The target is a MmcQ/YjbR family DNA-binding protein from a Candidatus Saccharibacteria bacterium.

Target sequence: MTQETIETWLASWPNTWLDFPYGKDIAVYKFGDKDTEDGKLFALVERGSVPVRLSLRSDPQLAVLLREKYETILPAKNLNKKYWNTIICSGQLDEEALKDLIRHAYQEVQK

Starting nanobody, numbered sequentially along the chain: QVQLVETGGGLVQPGGSLKLSCAASGSISNSLQIGWYRQAPGKQRELVATMESGGYTYSEDSVKGRFTISRDNAKNTVYLQMNSLKPEDTAVYYCNAALSPYTDDQYWGQGTQVTVSS

Predicted structure:
Amino acid sequence: MTQETIETWLASWPNTWLDFPYGKDIAVYKFGDKDTEDGKLFALVERGSVPVRLSLRSDPQLAVLLREKYETILPAKNLNKKYWNTIICSGQLDEEALKDLIRHAYQEVQK
Amino acid sequence: QVQLVETGGGLVQPGGSLKLSCAASGSISNSLQIGWYRQAPGKQRELVATMESGGYTYSEDSVKGRFTISRDNAKNTVYLQMNSLKPEDTAVYYCNAALSPYTDDQYWGQGTQVTVSS
Repeated sequence: MTQETIETWLASWPNTWLDFPYGKDIAVYKFGDKDTEDGKLFALVERGSVPVRLSLRSDPQLAVLLREKYETILPAKNLNKKYWNTIICSGQLDEEALKDLIRHAYQEVQK
Repeated sequence: QVQLVETGGGLVQPGGSLKLSCAASGSISNSLQIGWYRQAPGKQRELVATMESGGYTYSEDSVKGRFTISRDNAKNTVYLQMNSLKPEDTAVYYCNAALSPYTDDQYWGQGTQVTVSS
């Protein structure tokens, strides 16, 4: 699973844009009206990490279940751990599972 | 490096209100997350409320509807409006700012005491 594939899926949603408020090594995907707001975060990609680390917004009950099921899913640092997980994209989750979690994150930021 | 200083704590009767302030020594407008935590004597520090970049907010269930986090970017200040205070809200309240996803880019204030007692 490549960083490019993950970010292609992240960029595919309506009313989303990519920003780098914390430097070029951290891609931040936001949802909202780019012209009038800072946007709401639904994903962060730590491009400087190997393996790539993907932080995603999640339903709080699902977030706990995912951390229990997968060793590579951890509570996100520096974000509200109730609503955010960090995925170490080392191959434990396959491409379809990651795409589903990305879709879920986009759905959660709509609420 | 940013320094955070909390003010606004004190002694208040049950049902009363307080507004806590957290002044930052530098810009926190682009912070990944800002928040308030509290620690009561003999208990672990717990999350109270957070605000993400973009203004998305969260309040812990025990304070939902009573506490509201906000900020004034021009003043580099974060607020916690606390209404309908209860004795169980008694704690030292700490301001936290995570400026970025990097582990060492997170800062804490020294805390302000809130005591809710008749």

All structures and binding changes described here were predicted by computer rather than measured.

The first step was E52R in the binder's CDR2, and the predicted verdict was a severely impaired binder. E52 had formed a salt bridge with the target's R57 and a hydrogen bond to its W84. With arginine there, the model could not place the nanobody reliably. The likely reason is that the replacement set one positive charge against another.

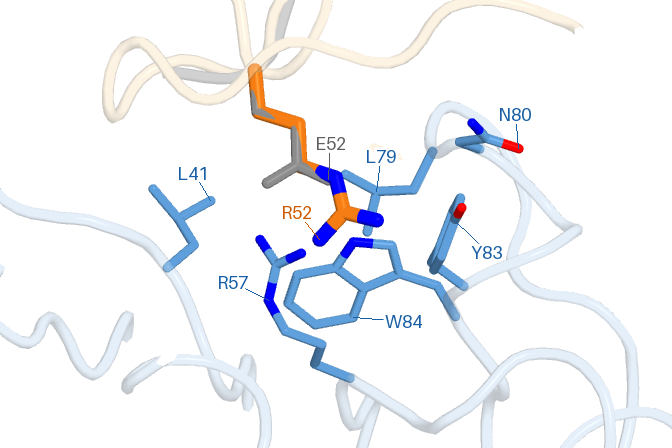
E52R laid onto the earlier pose near the target's R57 and W84, with the old side chain gray, the new one orange and target residues blue. These views use one predicted model apiece and draw its polar contacts as dashes; a bond that most other predictions lack is treated as absent in the text.

The modeled complex suggested that Y56I, also in CDR2, tightened binding, and it became the current lead. The tyrosine had rested against the target's R57, whereas isoleucine leaned on K40, whose long carbon stem can suit a nonpolar neighbor. Hydrogen bonds shifted too: the binder's T50 gained one to the target's N80, and its Y58 switched from the target's K82 to R57. The benefit may have come partly from this resettling.

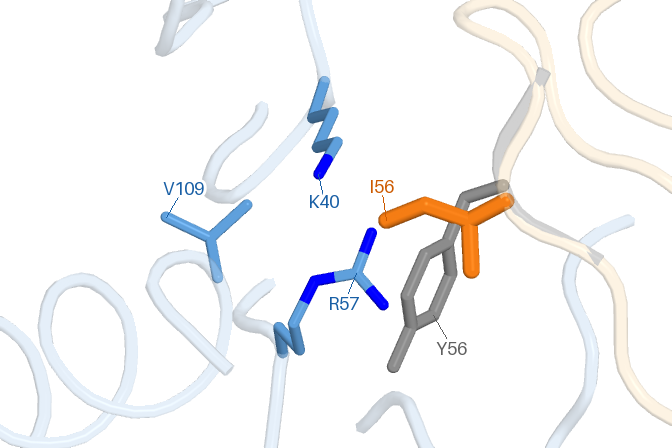
Y56I with the target's K40, R57 and V109.

With N30Y+S100Y+T103I in place, the nanobody was predicted to bind far worse. In the lead, N30 of CDR1 grazed the target's Y22. In CDR3, S100 sat against that same ring, and both S100 and T103 made backbone hydrogen bonds with the target's N78. The variant had no dependable docked position. Three larger side chains may have crowded this patch, but none could be singled out.

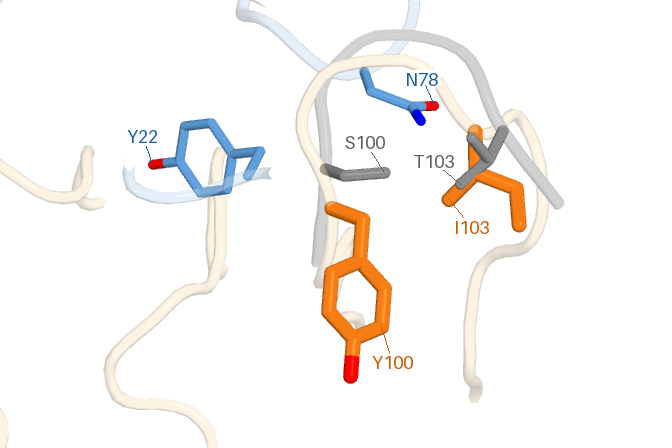
S100Y and T103I laid onto the earlier pose, with the target's Y22 and N78.

After D104W in CDR3, the computed affinity was lower. The aspartate had only brushed the target's K77, and tryptophan found no lasting partner. The backbone hydrogen bond to the target's N78 also moved from the binder's T103 to Y102. Losing a negative charge near a lysine, with nothing to bury the new ring against, could explain the decline.

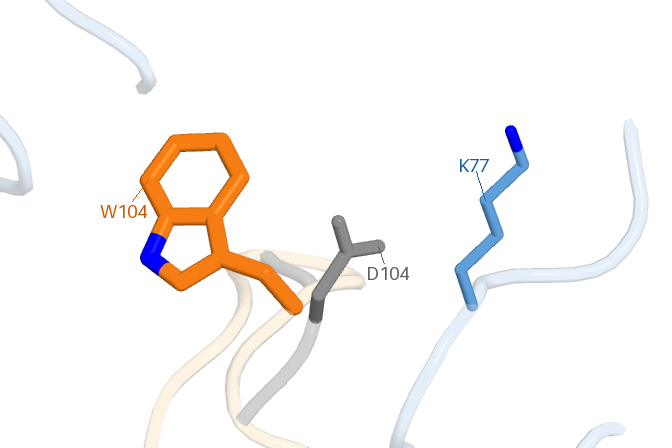
D104W with the target's K77.

For I56Y+Y58D+Y102F, the model expected binding to hold, so the lead was unchanged. In CDR2, the restored Y56 left the target's K40 to hydrogen-bond with R57 and Y83, while D58 gave up the tyrosine's bond to R57 and formed a salt bridge with the target's K82. In CDR3, F102 kept the target's I26 and E46 and spread toward L44, V45, R53 and S55. A busier interface did not add up to a better prediction, perhaps because gains and losses canceled.

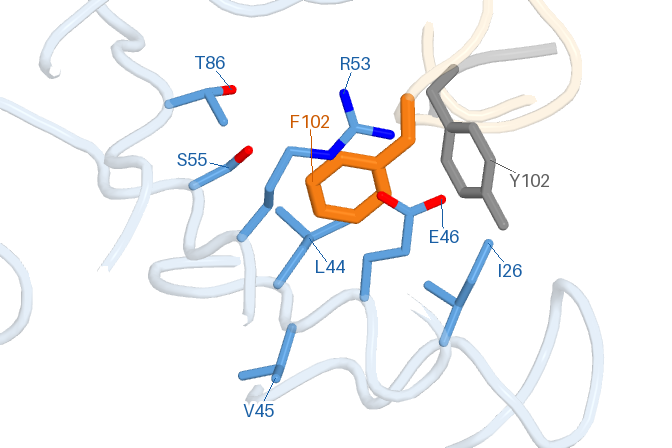
Y102F with target residues including I26, L44, V45 and E46.

The verdict on N30Y+S100V+T103N was a much poorer predicted binder. Y30 only skimmed the target's Y22 and E37. V100 and N103 kept the backbone hydrogen bonds to the target's N78, but valine lost the serine's snug contact with Y22. This was the second steep drop involving both N30Y and a replacement of S100, so either could have been responsible.

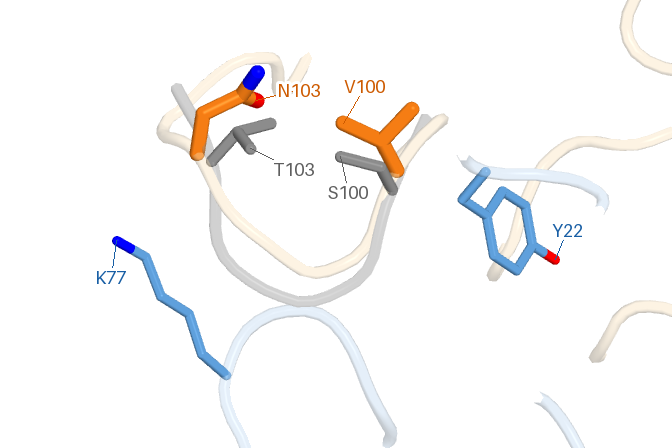
S100V and T103N with the target's Y22 and K77.

Modeling indicated that Q33L+Y58D+Y102R strengthened binding, and all three were carried into the new lead. In CDR1, L33 gave up the glutamine's hydrogen bond to the backbone of the target's N80 but nestled along N78, L79 and N80. D58 again paired with the target's K82 and hydrogen-bonded to Y83, although the binder's framework K64 also ended up near that like-charged lysine. R102 left the target's I26 and E46 and took over the backbone bond to N78 from the binder's T103. Nonpolar fit and charge pairing were both plausible contributors, but the step did not separate them.

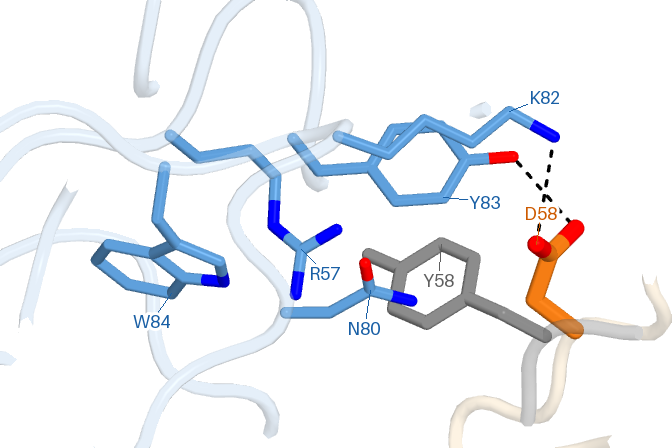
Y58D with the target's R57, N80, K82, Y83 and W84.

With L99T in CDR3, predicted binding stayed about the same, and the replacement was not kept. Leucine and threonine alike made only glancing contact with the target's Y22. A side chain so little engaged could apparently become smaller and more polar at little cost.

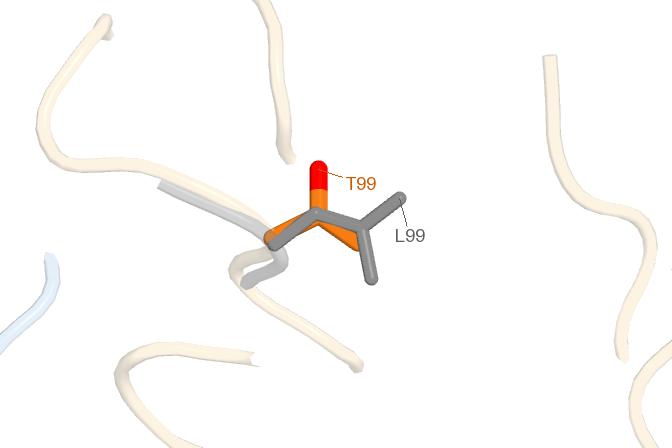
L99T, with no target residue close enough to be drawn.

After I56S, the modeled affinity dropped. Isoleucine had lain against the target's K40, which the short, polar serine hardly reached. No other contact changed, supporting the idea that this position needs enough bulk to meet the target's surface.

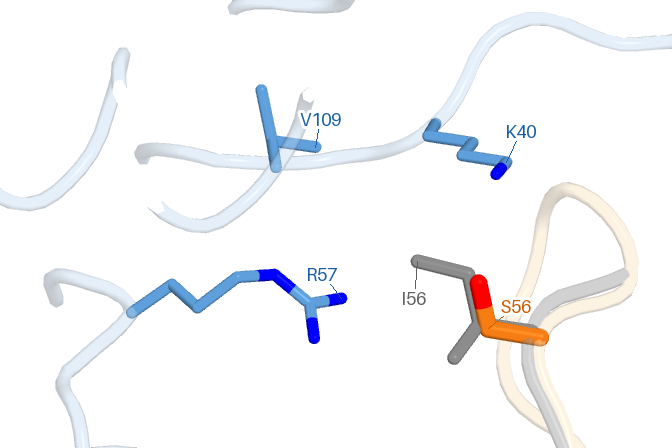
I56S with the target's K40, R57 and V109.

For G54F in CDR2, the model expected binding to fall sharply. Glycine had sat just within reach of the target's D38, G39 and K40. Phenylalanine pressed against K30 and L41 instead, while the binder's S53 lost its own contact with L41. The loop may need glycine's small size or backbone flexibility more than it needs extra nonpolar surface.

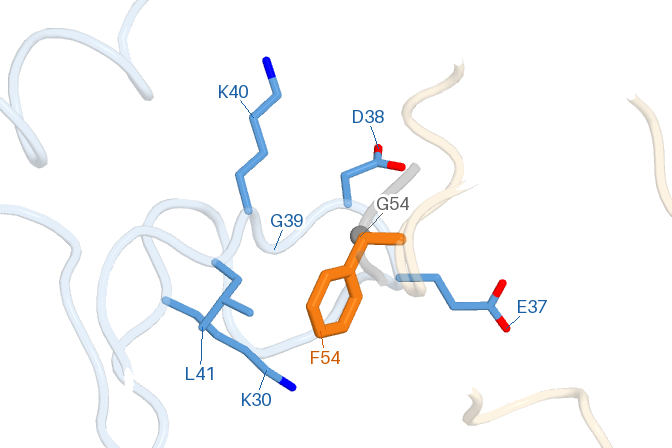
G54F with the target's K30, L41 and the stretch from E37 to K40.

A98Q, in CDR3, was judged a weaker binder in the prediction. Glutamine touched the target's N78 just as alanine had, but its neighbors were disturbed. The binder's L33 lost contact with N78, and the backbone hydrogen bonds from S100 and R102 to that residue gave way to one from P101. The longer side chain probably intruded on a close fit around the asparagine.

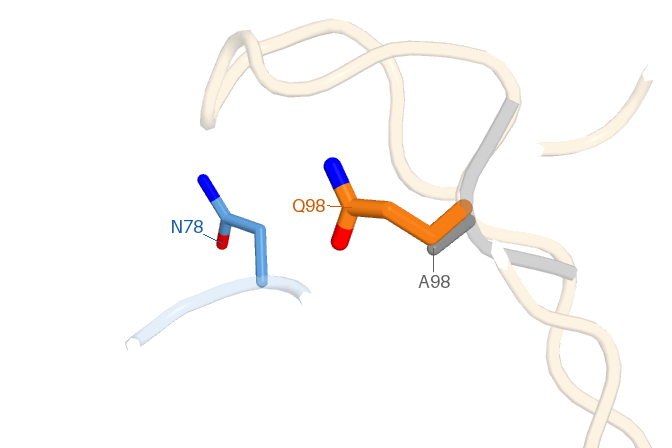
A98Q with the target's N78.

The modeled complex pointed to much looser binding for A98H+S100N+Q106Y, all in CDR3. H98 still met the target's N78, but N100 lost the serine's backbone bond there and most of its contact with the target's Y22. Y106 dropped the glutamine's hydrogen bond to N78 without finding another partner, and the binder's L33 came away from the target's N78 and L79. The pattern echoed the crowding suspected with A98Q, though the blame could not be divided.

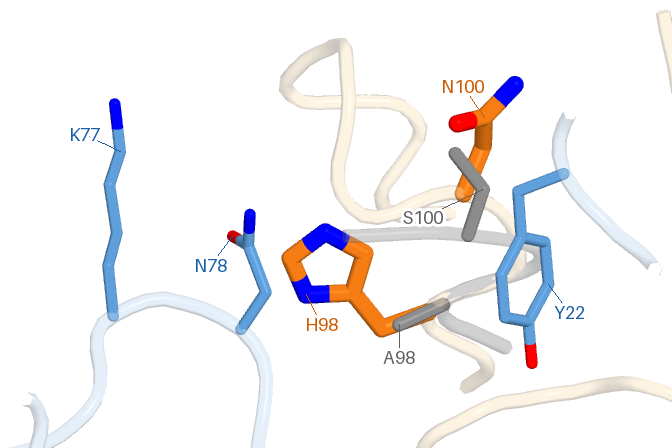
S100N and A98H with the target's Y22, K77 and N78.

With L33I in place, the nanobody was expected to bind less well. Isoleucine kept the target's L79 and N80 but lost N78. The two side chains are the same size and similarly nonpolar, so shape was the likely difference: leucine branches farther from the backbone, which seemed to suit this loop of the target.

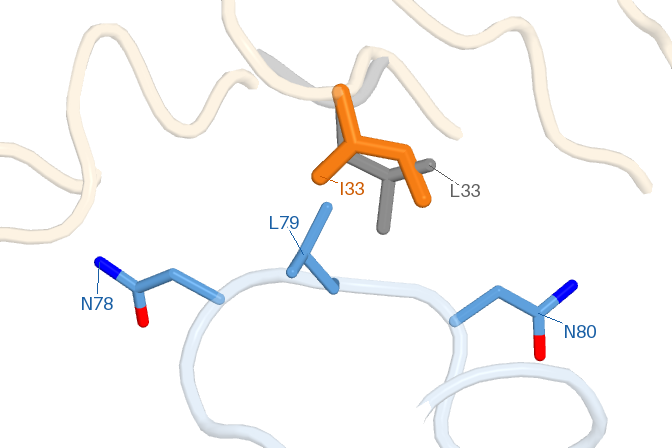
L33I with the target's N78, L79 and N80.

After P101T in CDR3, the predicted affinity was lower. The proline ring had fitted against the target's Y22 and I26, and threonine retained only I26. Proline both stacks well on aromatic rings and stiffens a loop, and losing either property could have mattered.

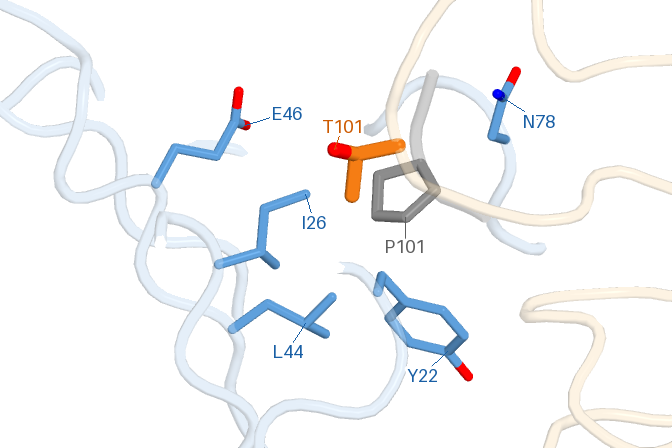
P101T with target residues including Y22, I26 and L44.

For S53L in CDR2, the model expected binding to rise, and this variant took over as the lead. Serine had touched the target's L41, whereas leucine reached the ring of Y22. The binder's L32 also gained a backbone hydrogen bond with Y22 and a contact with the target's L44. Leucine seemed to fill out a nonpolar cluster around the tyrosine, helping CDR1 settle against it.

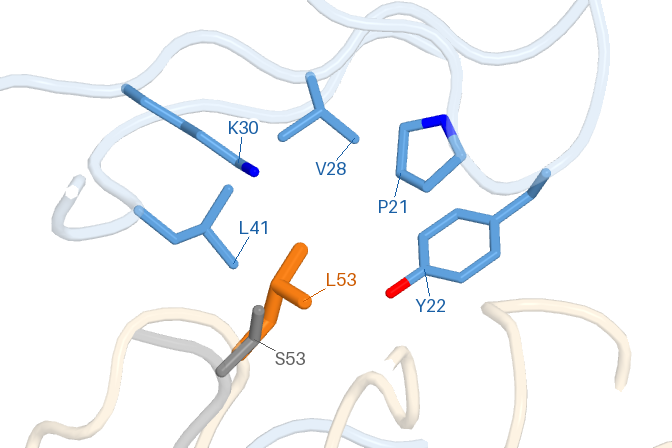
S53L with the target's P21, Y22, V28, K30 and L41.

The computed verdict on S29R+T103P+Q106D was an equivalent binder, and the lead stood. Position 29 in CDR1 stayed clear of the target as either serine or arginine. In CDR3, P103 remained on the fringe of the target's N78, much as threonine had, and D106 kept only a faint contact where glutamine had hydrogen-bonded to N78. That bond appeared dispensable, unless another of the replacements made up for it.

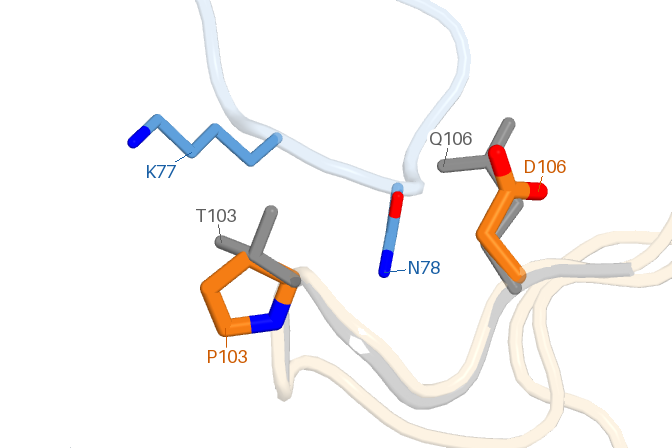
T103P and Q106D with the target's K77 and N78.

The best design overall carried Q33L+S53L+Y56I+Y58D+Y102R. It had a confidently modeled interface and was predicted to bind far better than the starting nanobody.

Final sequence: QVQLVETGGGLVQPGGSLKLSCAASGSISNSLLIGWYRQAPGKQRELVATMELGGITDSEDSVKGRFTISRDNAKNTVYLQMNSLKPEDTAVYYCNAALSPRTDDQYWGQGTQVTVSS

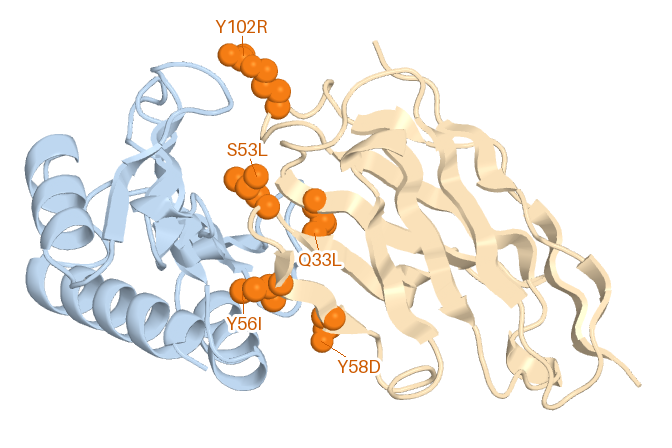
The final complex, with the target pale blue, the binder pale orange and the side chains that differ from the start as orange spheres.

The predictions favor a binder that fits closely around two features of this target: Y22 with the nearby I26 and L44, and the loop from N78 to N80. In the final design, the binder's L32, L53 and P101 gave the first a nonpolar surround. The second was best served by leucine at binder position 33 and a small alanine at 98, with the CDR3 backbone at S100 and R102 hydrogen-bonding to the target's N78.

In CDR2, the predictions favor an acidic residue at 52 facing the target's R57, glycine at 54, and a substantial side chain such as isoleucine at 56, against the target's K40. Aspartate at 58 complemented the target's K82, though its benefit was never tested alone. Binder position 99 tolerated change, as did 29, 103 and 106 when replaced together.

The changes to avoid, according to the model, are a positive charge at binder position 52, added bulk at 54 or 98, tryptophan at 104, and trading away the particular shapes of L33 and P101. The binder's N30 and S100 are also safer left alone, since every combination that altered either was predicted to bind far worse.